Interviewer: Let's start with the two chains. What is the target, and what does the binder look like at the outset?

Designer: The target is a DUF3368 domain-containing protein from Methylococcales, and the binder is a 93-residue minibinder.
Target sequence: MAKTDHLLIVADAGPLIHLDELSALDVLSDYAAVLVPNAVWLEVQQHRPQALLQINVKLIRQATPIVSDRVKAMAVLYTLHHGEREALELCLTHPLIC
Starting binder sequence: QLVIILIAKRGLKKVNGKPVLILPDPNNPDRVRALVYDPETGERELIEIDLDEPNEPLRGFRRERRKDDGLDIVLFIDKDTDEITHMLVHPRQ

Predicted structure:
């Protein structure tokens, strides 16, 4: 098995929607898992429910985090909206990360 | 390792008429993959981009690197709109 089993990504709704539009969600199968914040999950479910049913891609729904002051400051710096702030918070605090 | 892909809600930027999405390289944190989709043929190409090269790897994108207290951040920016299209965040330790 040549793939690494330890690369986890956190996805905002944009990448998931675009990959579904391109019929290319299978490219995410190279990652050990794709973590999806609850608010992002609901947004994708509303617009593209079939994207959440990909059996070859491990999509893991994550509870909506409380966004820290650090992430709020980064959101101002990089103009991040709601789903992006939640994704960034998960990246910084998820127990399976680094 | 954990990486975030952030995209503005607008459609994907097109390079020579082909939509492009930047994805993390699952095996090498110093590289990314550009997924380039040809809408006329349905074919797709994964192009490997070395983040350590100073040249811009795709026409129409500017790349900026940032360090933020334990984070390595790479921004891909649409040269035409000056909007961030991708933000990749890699915790260093």
């Amino acid at each position: 098995m040549a793939k690494t089993d330890h690369l986890l990504i956190v996805a905002d709704a944009g990448p998931l929607i675009h990959l579904d539009e391109l019929s290319a969600l299978d490219v995410l199968s190279d990652y050990a898992a794709v973590l999806v914040p609850n608010a992002v999950w609901l947004e994708v479910q509303q617009h593209r429910p079939q994207a959440l049913l990909q059996i070859n891609v491990k999509l893991i729904r994550q509870a909506t985090p409380i966004v820290s002051d650090r992430v709020k400051a980064m959101a101002v710096l990089y103009t991040l909206h709601h789903g992006e702030r939640e994704a960034l918070e998960l990246c910084l605090t998820h127990p399976l990360i680094c | 390792q954990l990486v975030i892909i952030l995209i503005a809600k607008r459609g994907l930027k097109k390079v020579n008429g082909k939509p492009v999405l930047i994805l993390p390289d699952p095996n090498n944190p110093d590289r990314v993959r550009a997924l380039v989709y040809d809408p006329e043929t349905g074919e797709r190409e994964l192009i490997e981009i070395d983040l350590d090269e100073p040249n811009e790897p795709l026409r129409g994108f500017r790349r900026e690197r940032r360090k933020d207290d334990g984070l390595d951040i790479v921004l891909f920016i649409d040269k035409d709109t000056d909007e961030i299209t991708h933000m990749l965040v890699h915790p260093r330790q």

Interviewer: Where do they meet?

Designer: Binder strand 1 lies along the target's L7–A11 strand and shares backbone hydrogen bonds with L8 and V10. Other binder strands reach target helix residues such as H18, L22, D26 and D30 on one side, and R70, Y78, L88, C91 and L92 on the other. Charges pair up too: binder K9 with target E43, R33 with D30, R44 with D26, and D68 with R70. The structures, and every verdict on whether a replacement helps, hurts or leaves binding alone, are computed, not measured.

Interviewer: The first variant carries three replacements: V3P and I7F on strand 1, and L75I on strand 6. How does it fare?

Designer: Its predicted affinity matches that of the parent sequence, which stays as it is. V3 shares backbone hydrogen bonds with target L8 and V10; P3 keeps only a packing contact with L8. F7 swaps I7's contacts with P15 and H18 for D12, L80 and E84, while I75 loses L75's hold on Y78. The contacts don't show why these losses cost nothing overall.

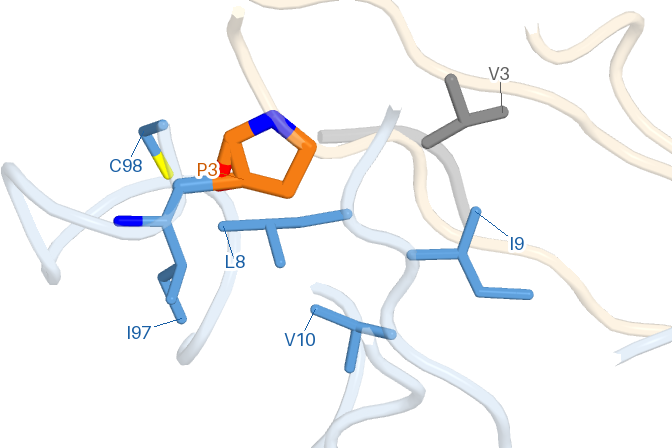
V3P, with the old side chain in gray, the new one in orange, and target residues L8, I9, V10, I97 and C98 in blue. Here and below, any dashes link polar atoms that lie close in one sampled model; the text goes by what most predictions agree on, which may be fewer bonds.

Interviewer: Next is a single replacement on strand 2, L23R. What does an arginine do there?

Designer: It leaves predicted binding unchanged, so L23 stays. L23 packs against target V27. R23 keeps that contact, adds Y31, and forms a salt bridge with D30. Opposite charges suit each other, but binder R33 already pairs with D30 in the parent sequence, so a second arginine may add little.

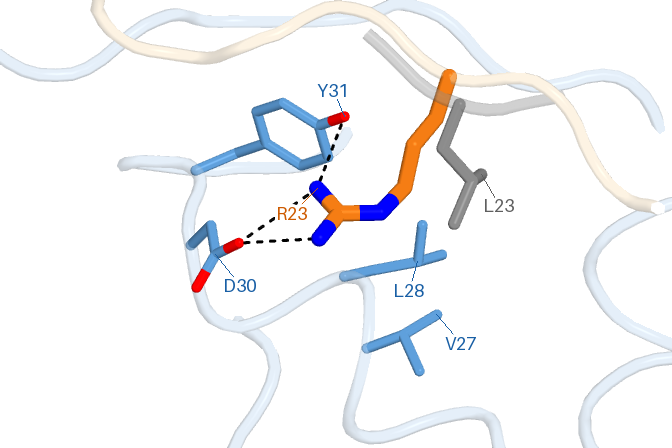
L23R beside target residues V27, L28, D30 and Y31.

Interviewer: Then A8Q at the end of strand 1, P26M in a loop and D68P on strand 5, all together?

Designer: This variant scores level with the parent sequence, and none of the three is carried forward. Position 8 only grazes target H18 with either residue. P26 rests on D30 and Y31, whereas M26 moves to T4. P68 gives up D68's salt bridge and backbone hydrogen bond with R70. New contacts from binder R33 to Y31 and D30 may offset part of that.

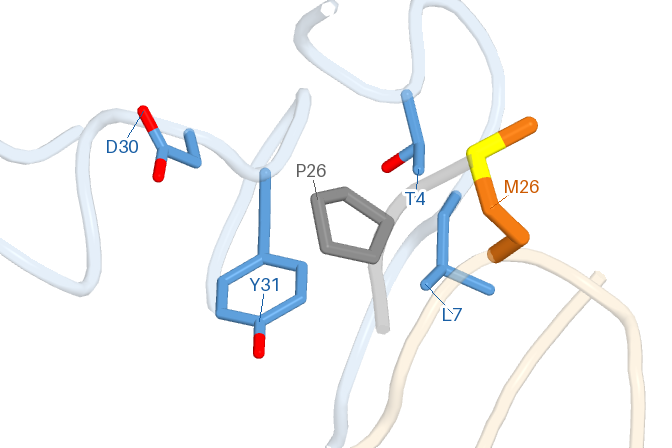
P26M, with target residues T4, L7, D30 and Y31.

Interviewer: K9L in the loop after strand 1, P24I on strand 2 and V89D on strand 7. Does that combination help or hurt?

Designer: It is predicted to weaken binding, so the parent sequence is kept. K9's salt bridge with target E43 gives way to L9 packing on E84, an oily side chain against an acid. I24 loses P24's contacts with Y31. D89 trades V89's packing on L88 for a salt bridge with R70. The binder also shifts on the target and R33 loses its salt bridge with D30, so the blame can't be assigned to one replacement.

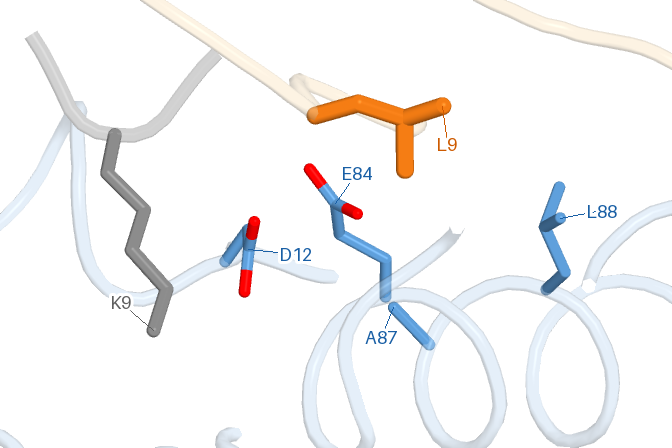
K9L, with target residues D12, E84, A87 and L88.

Interviewer: A gentler one: R66K on strand 5, one positive side chain for another.

Designer: Predicted affinity holds steady, and R66 remains. It makes only slight contact with target Y78, while K66 packs against it more fully. The charge is the same either way, which probably explains the small effect.

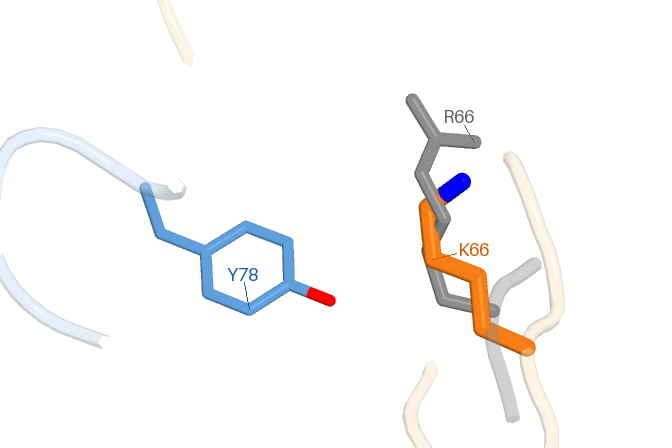
R66K next to target residue Y78.

Interviewer: The same swap on strand 4, then: R44K.

Designer: Again no predicted change, and R44 is retained. R44 packs on target A24 and forms a salt bridge with D26. K44 still packs on A24, and its side chain hydrogen-bonds to the backbone of S23, though the salt bridge is no longer seen. A positive charge near D26 is preserved, which likely keeps the two equivalent.

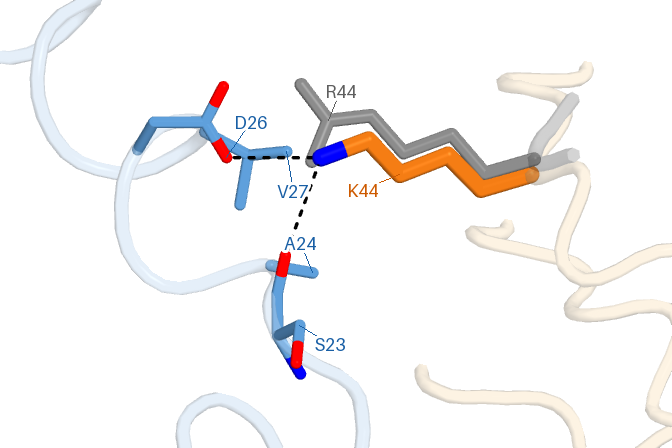
R44K, with target residues S23, A24, D26 and V27.

Interviewer: Now K9N, D68Q and I84V, the last in a loop before strand 7. Where does that land?

Designer: On a par with the parent sequence, by prediction, so nothing is adopted. N9 drops K9's salt bridge with target E43 but makes a backbone hydrogen bond to H18. Q68 exchanges D68's bonds with R70 for a hydrogen bond to Y78. V84 loses I84's light touch on Y78, although binder R66 now packs there. Gains and losses seem to balance.

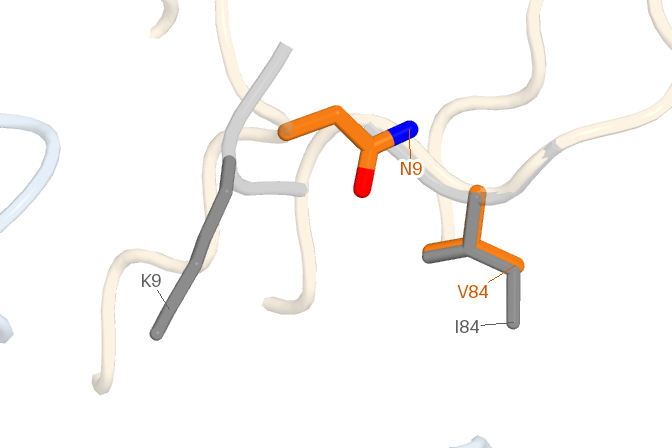
K9N and I84V, where no target residue lies close enough to be drawn.

Interviewer: N27D in a loop, L71V on strand 6 and H86Y on strand 7?

Designer: Predicted binding is preserved, and the parent sequence stands. D27 packs on target T4, which N27 merely brushes. Position 86 touches nothing on the target before or after. L71 packs on R70, M74 and L92; the shorter V71 only skims R70 and L92. Valine is still nonpolar, which may be why the thinner contact is tolerated.

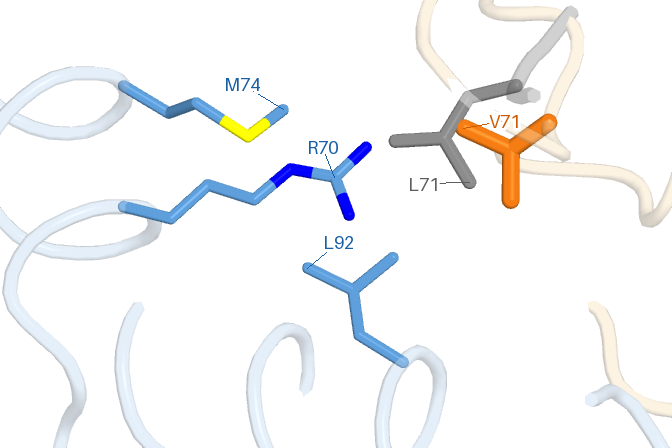
L71V, with target residues R70, M74 and L92.

Interviewer: Back to strand 1 with a single replacement, L2R, near the start of the chain.

Designer: This one is predicted to strengthen binding, and R2 joins the parent sequence. L2 packs on target L8 and C91. R2 packs on L7 instead, and its backbone hydrogen-bonds with H6 and L8. Nearby, binder Q1 gains L8, K9 gains E84 and L21 gains H18. The added pairing along the target strand probably helps, though the contacts don't say why arginine in particular brings it about.

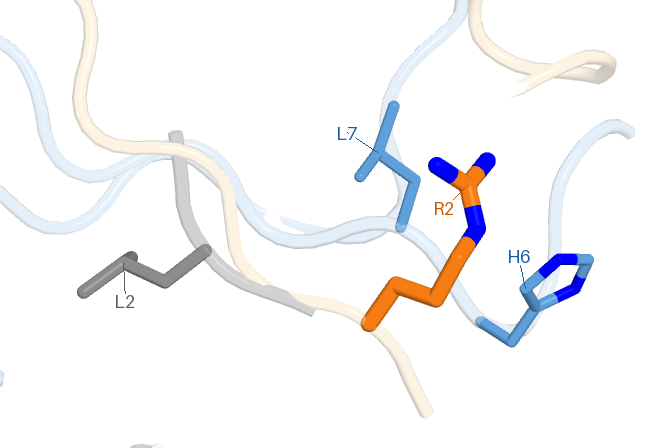
L2R, with target residues H6 and L7.

Interviewer: With R2 in place, the next variant has R2T, R44V and L71P.

Designer: It scores below the parent sequence, so all three are dropped. T2 keeps the packing on target L7 and the backbone bonds with L8 but loses those with H6. V44 merely grazes A24, without R44's salt bridge to D26 or its hydrogen bond to the backbone of S23. P71 holds on to L92 but not R70 or M74. Losing the charge opposite D26 is a likely cost, but the three can't be separated.

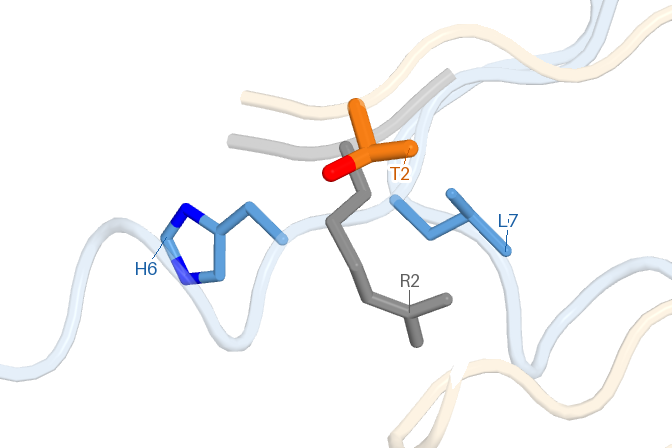
R2T, with target residues H6 and L7.

Interviewer: L12A, D69V and L71F: two loop positions and strand 6 again.

Designer: Predicted affinity is lower, and the parent sequence is unchanged. A12 is too short to keep L12's packing on target H18. V69 retains D69's backbone hydrogen bond to R70 and packs on that residue as well. F71 gives up R70, keeps M74 and L92, and adds C91. Position 2 also loses its backbone bonds with H6. The lost contact at H18 may matter, but this variant doesn't isolate it.

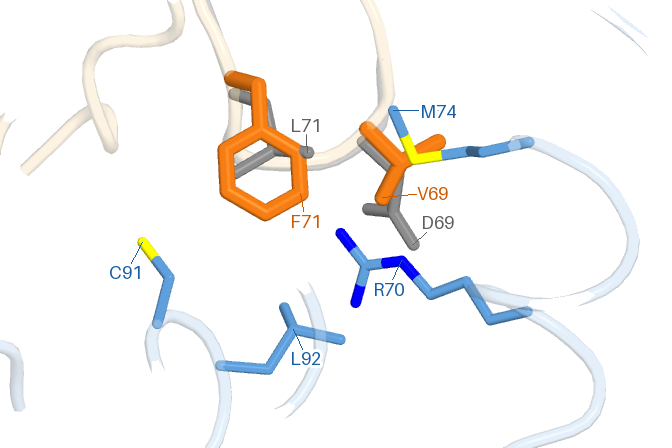
L71F and D69V, with target residues R70, M74, C91 and L92.

Interviewer: I7F returns, this time alone. What does the prediction say now?

Designer: It is predicted to weaken binding, so I7 stays. I7 packs on target E84. F7 packs on P15 and makes a backbone hydrogen bond to E84, but its neighbors suffer: binder I5 loses A87, and K9 loses both E84 and the backbone of T79. The bulkier ring may be crowding them.

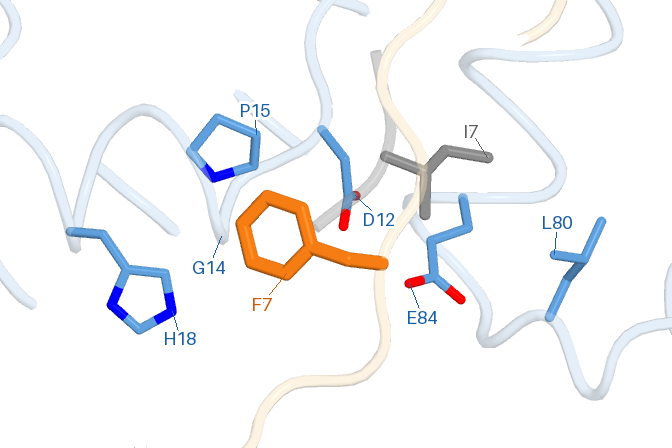
I7F, with target residues D12, G14, P15, H18, L80 and E84.

Interviewer: Another phenylalanine, L21F on strand 2?

Designer: Here the prediction doesn't move, and L21 is kept. L21 packs on target H18 and L19; F21 holds both and adds P15. Elsewhere, binder D68 loses its salt bridge with R70. A larger nonpolar side chain seems acceptable at this spot, without a predicted benefit.

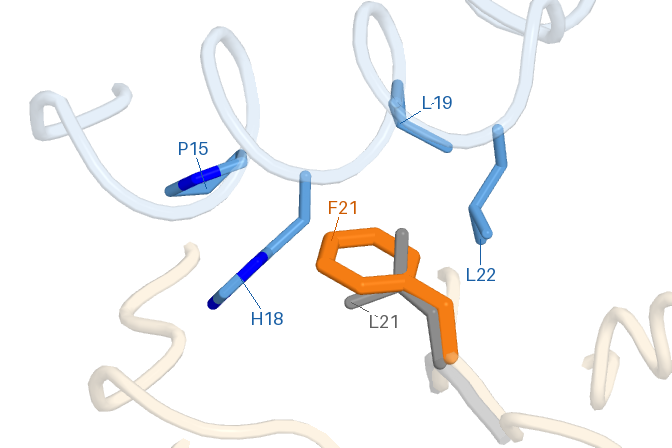
L21F, with target residues P15, H18, L19 and L22.

Interviewer: R10M, in the loop after strand 1, removes a charge. Does that matter?

Designer: Not by this prediction: the variant and the parent sequence come out even, and R10 remains. R10 forms a salt bridge with target E43. M10 gives that up and packs on I17 and H18. Nonpolar contact may be making up for the missing charge pair.

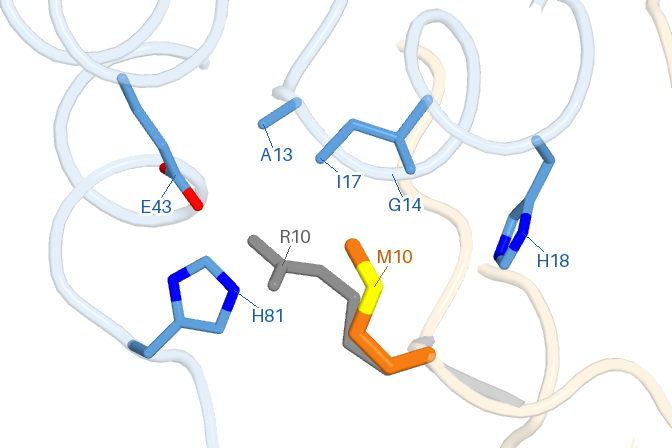
R10M, with target residues A13, G14, I17, H18, E43 and H81.

Interviewer: Three more together: V3I on strand 1, D69P in the loop and P91R on strand 7.

Designer: This variant scores above the parent sequence and replaces it, with all three carried forward. V3 packs on target L8 and C98; I3 covers L8, V10, C91, H94 and L96. P69 keeps D69's backbone hydrogen bond to R70. Binder P91 touches only target C91, while R91's side chain hydrogen-bonds to the backbone of C91, L92 and H94 and packs on L92 and L96. Binder Q1 also reaches L96 and I97. Arginine's long, polar side chain plausibly suits that exposed backbone, but the gain belongs to the set.

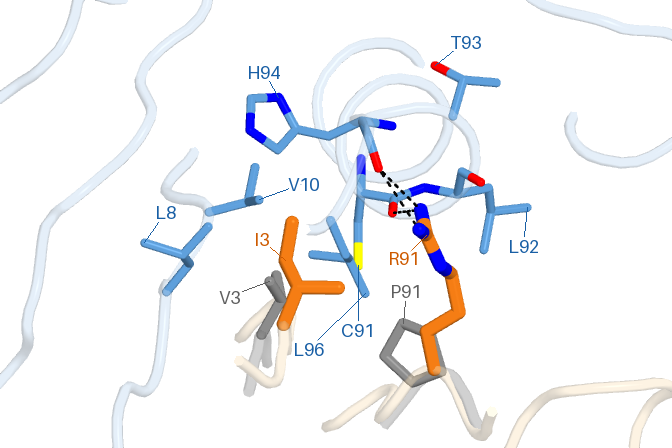
V3I and P91R, with target residues L8, V10, C91, L92, T93, H94 and L96.

Interviewer: I7F once more, alone on this new parent sequence?

Designer: Predicted affinity falls, and I7 survives again. I7 packs on target L80 and E84. F7 keeps both and adds D12, yet binder Q1 loses I97, I3 loses V10 and I4 loses I9. As before, the larger side chain may disturb its neighbors on strand 1.

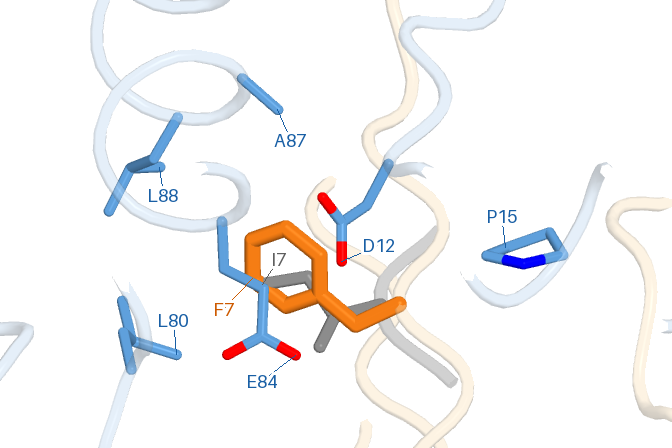
I7F on the newer parent sequence, with target residues D12, P15, L80, E84, A87 and L88.

Interviewer: L23N, R33A and R44M, on strands 2, 3 and 4.

Designer: The predicted loss is large, and none is kept. N23 barely reaches target Y31, where L23 packs on L19. A33 touches nothing, so R33's salt bridge with D30 and hydrogen bond to Y31 disappear. M44 packs on L22 and A24 but lacks R44's salt bridge with D26. Removing two positive charges that face acids probably accounts for much of the drop, though the shares are unknown.

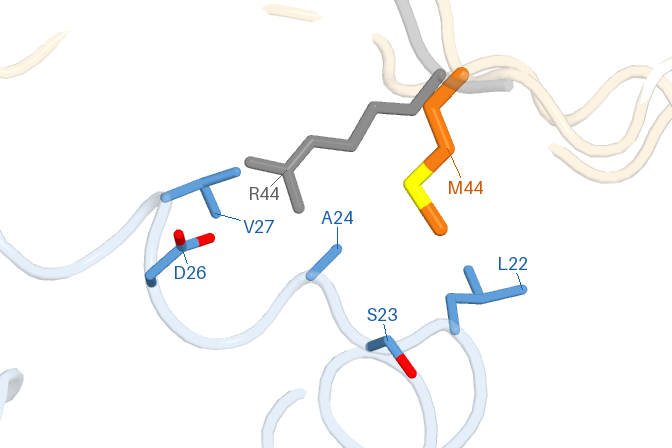
R44M, with target residues L22, S23, A24, D26 and V27.

Interviewer: And L12V, M87V and R91W?

Designer: Much weaker predicted binding, so the parent sequence holds. V12 still packs on target H18. V87 exchanges M87's packing on Y78 for a faint touch on L80. W91 keeps L92 but loses L96 and R91's side-chain hydrogen bonds to the backbone of C91, L92 and H94. Tryptophan's mostly nonpolar ring is a poor stand-in for those bonds, which likely contributes.

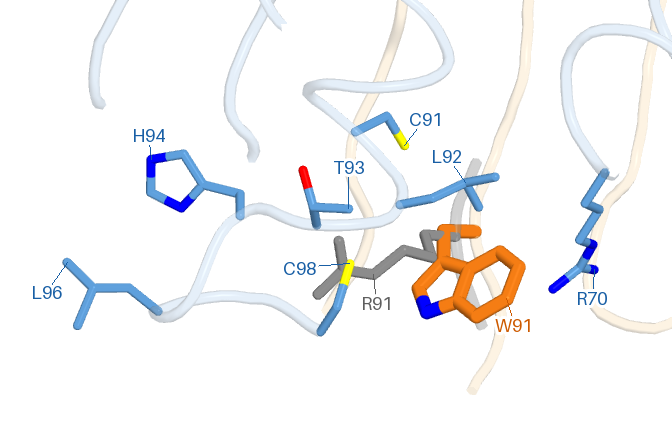
R91W, with target residues R70, C91, L92, T93, H94, L96 and C98.

Interviewer: One more on strand 1, by itself: I5A.

Designer: It is predicted to strengthen binding and enters the parent sequence. I5 packs on target V10, A87, L88 and C91; A5 keeps only L88 and C91. Around it, binder L6 gains I9, R10 regains its salt bridge with E43, and R91 packs on C91. The smaller side chain may let its neighbors settle better, since its own contacts shrink.

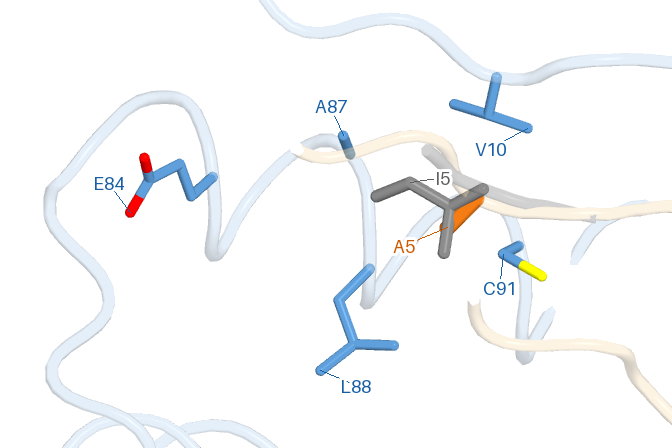
I5A, with target residues V10, E84, A87, L88 and C91.

Interviewer: So which design comes out on top?

Designer: This last parent sequence, which carries L2R, V3I, I5A, D69P and P91R. Its predicted affinity is far higher than the starting design's. In its model, R2 also forms a salt bridge with target D5.
Final binder sequence: QRIIALIAKRGLKKVNGKPVLILPDPNNPDRVRALVYDPETGERELIEIDLDEPNEPLRGFRRERRKDPGLDIVLFIDKDTDEITHMLVHRRQ

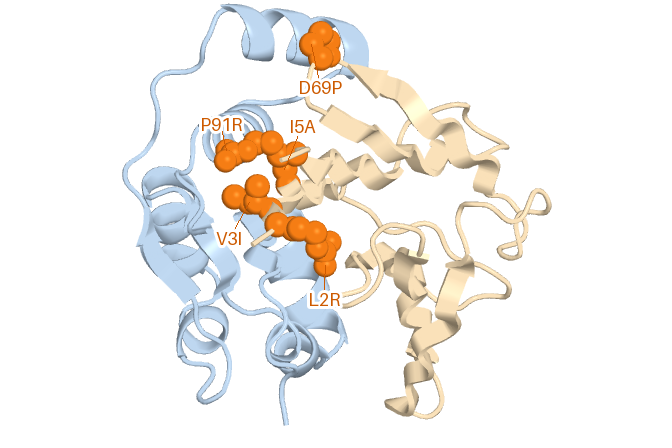
The whole final complex, with the target in pale blue, the binder in pale orange, and side chains that differ from the start as orange spheres.

Interviewer: What does this target want from a binder?

Designer: The predictions favor a first strand that pairs with the target's L7–V10 backbone and has side chains sized to the space. Arginine at position 2 and alanine at position 5 each help on their own. Position 7 favors isoleucine: phenylalanine weakens predicted binding both times it is tried alone, although it passes without a change in the first combination. Isoleucine at position 3 and arginine at 91 arrive with D69P in a single improvement, so their separate worth is open. Still, R91 has the richest contacts with the target's C91–L96 stretch, and tryptophan there belongs to a variant that falls far.

Interviewer: And away from that strand?

Designer: Keep positive charge facing the target's acids. At position 44, near D26, lysine does as well as arginine, while valine and methionine appear only in losing combinations. R33, opposite D30, is lost only in a variant that drops sharply. Charge is less critical at position 10, where methionine is tolerated, and at position 9, where asparagine passes but leucine sits in a losing set. For the nonpolar patches, leucine is the safe choice at 12, facing H18, and at 71, facing M74 and L92, where valine also passes in combination. Methionine at 87 suits Y78. What to avoid, as far as these predictions go, is extra bulk at position 7, trading away the arginines at 33 and 44, and giving up R91's hold on the target backbone.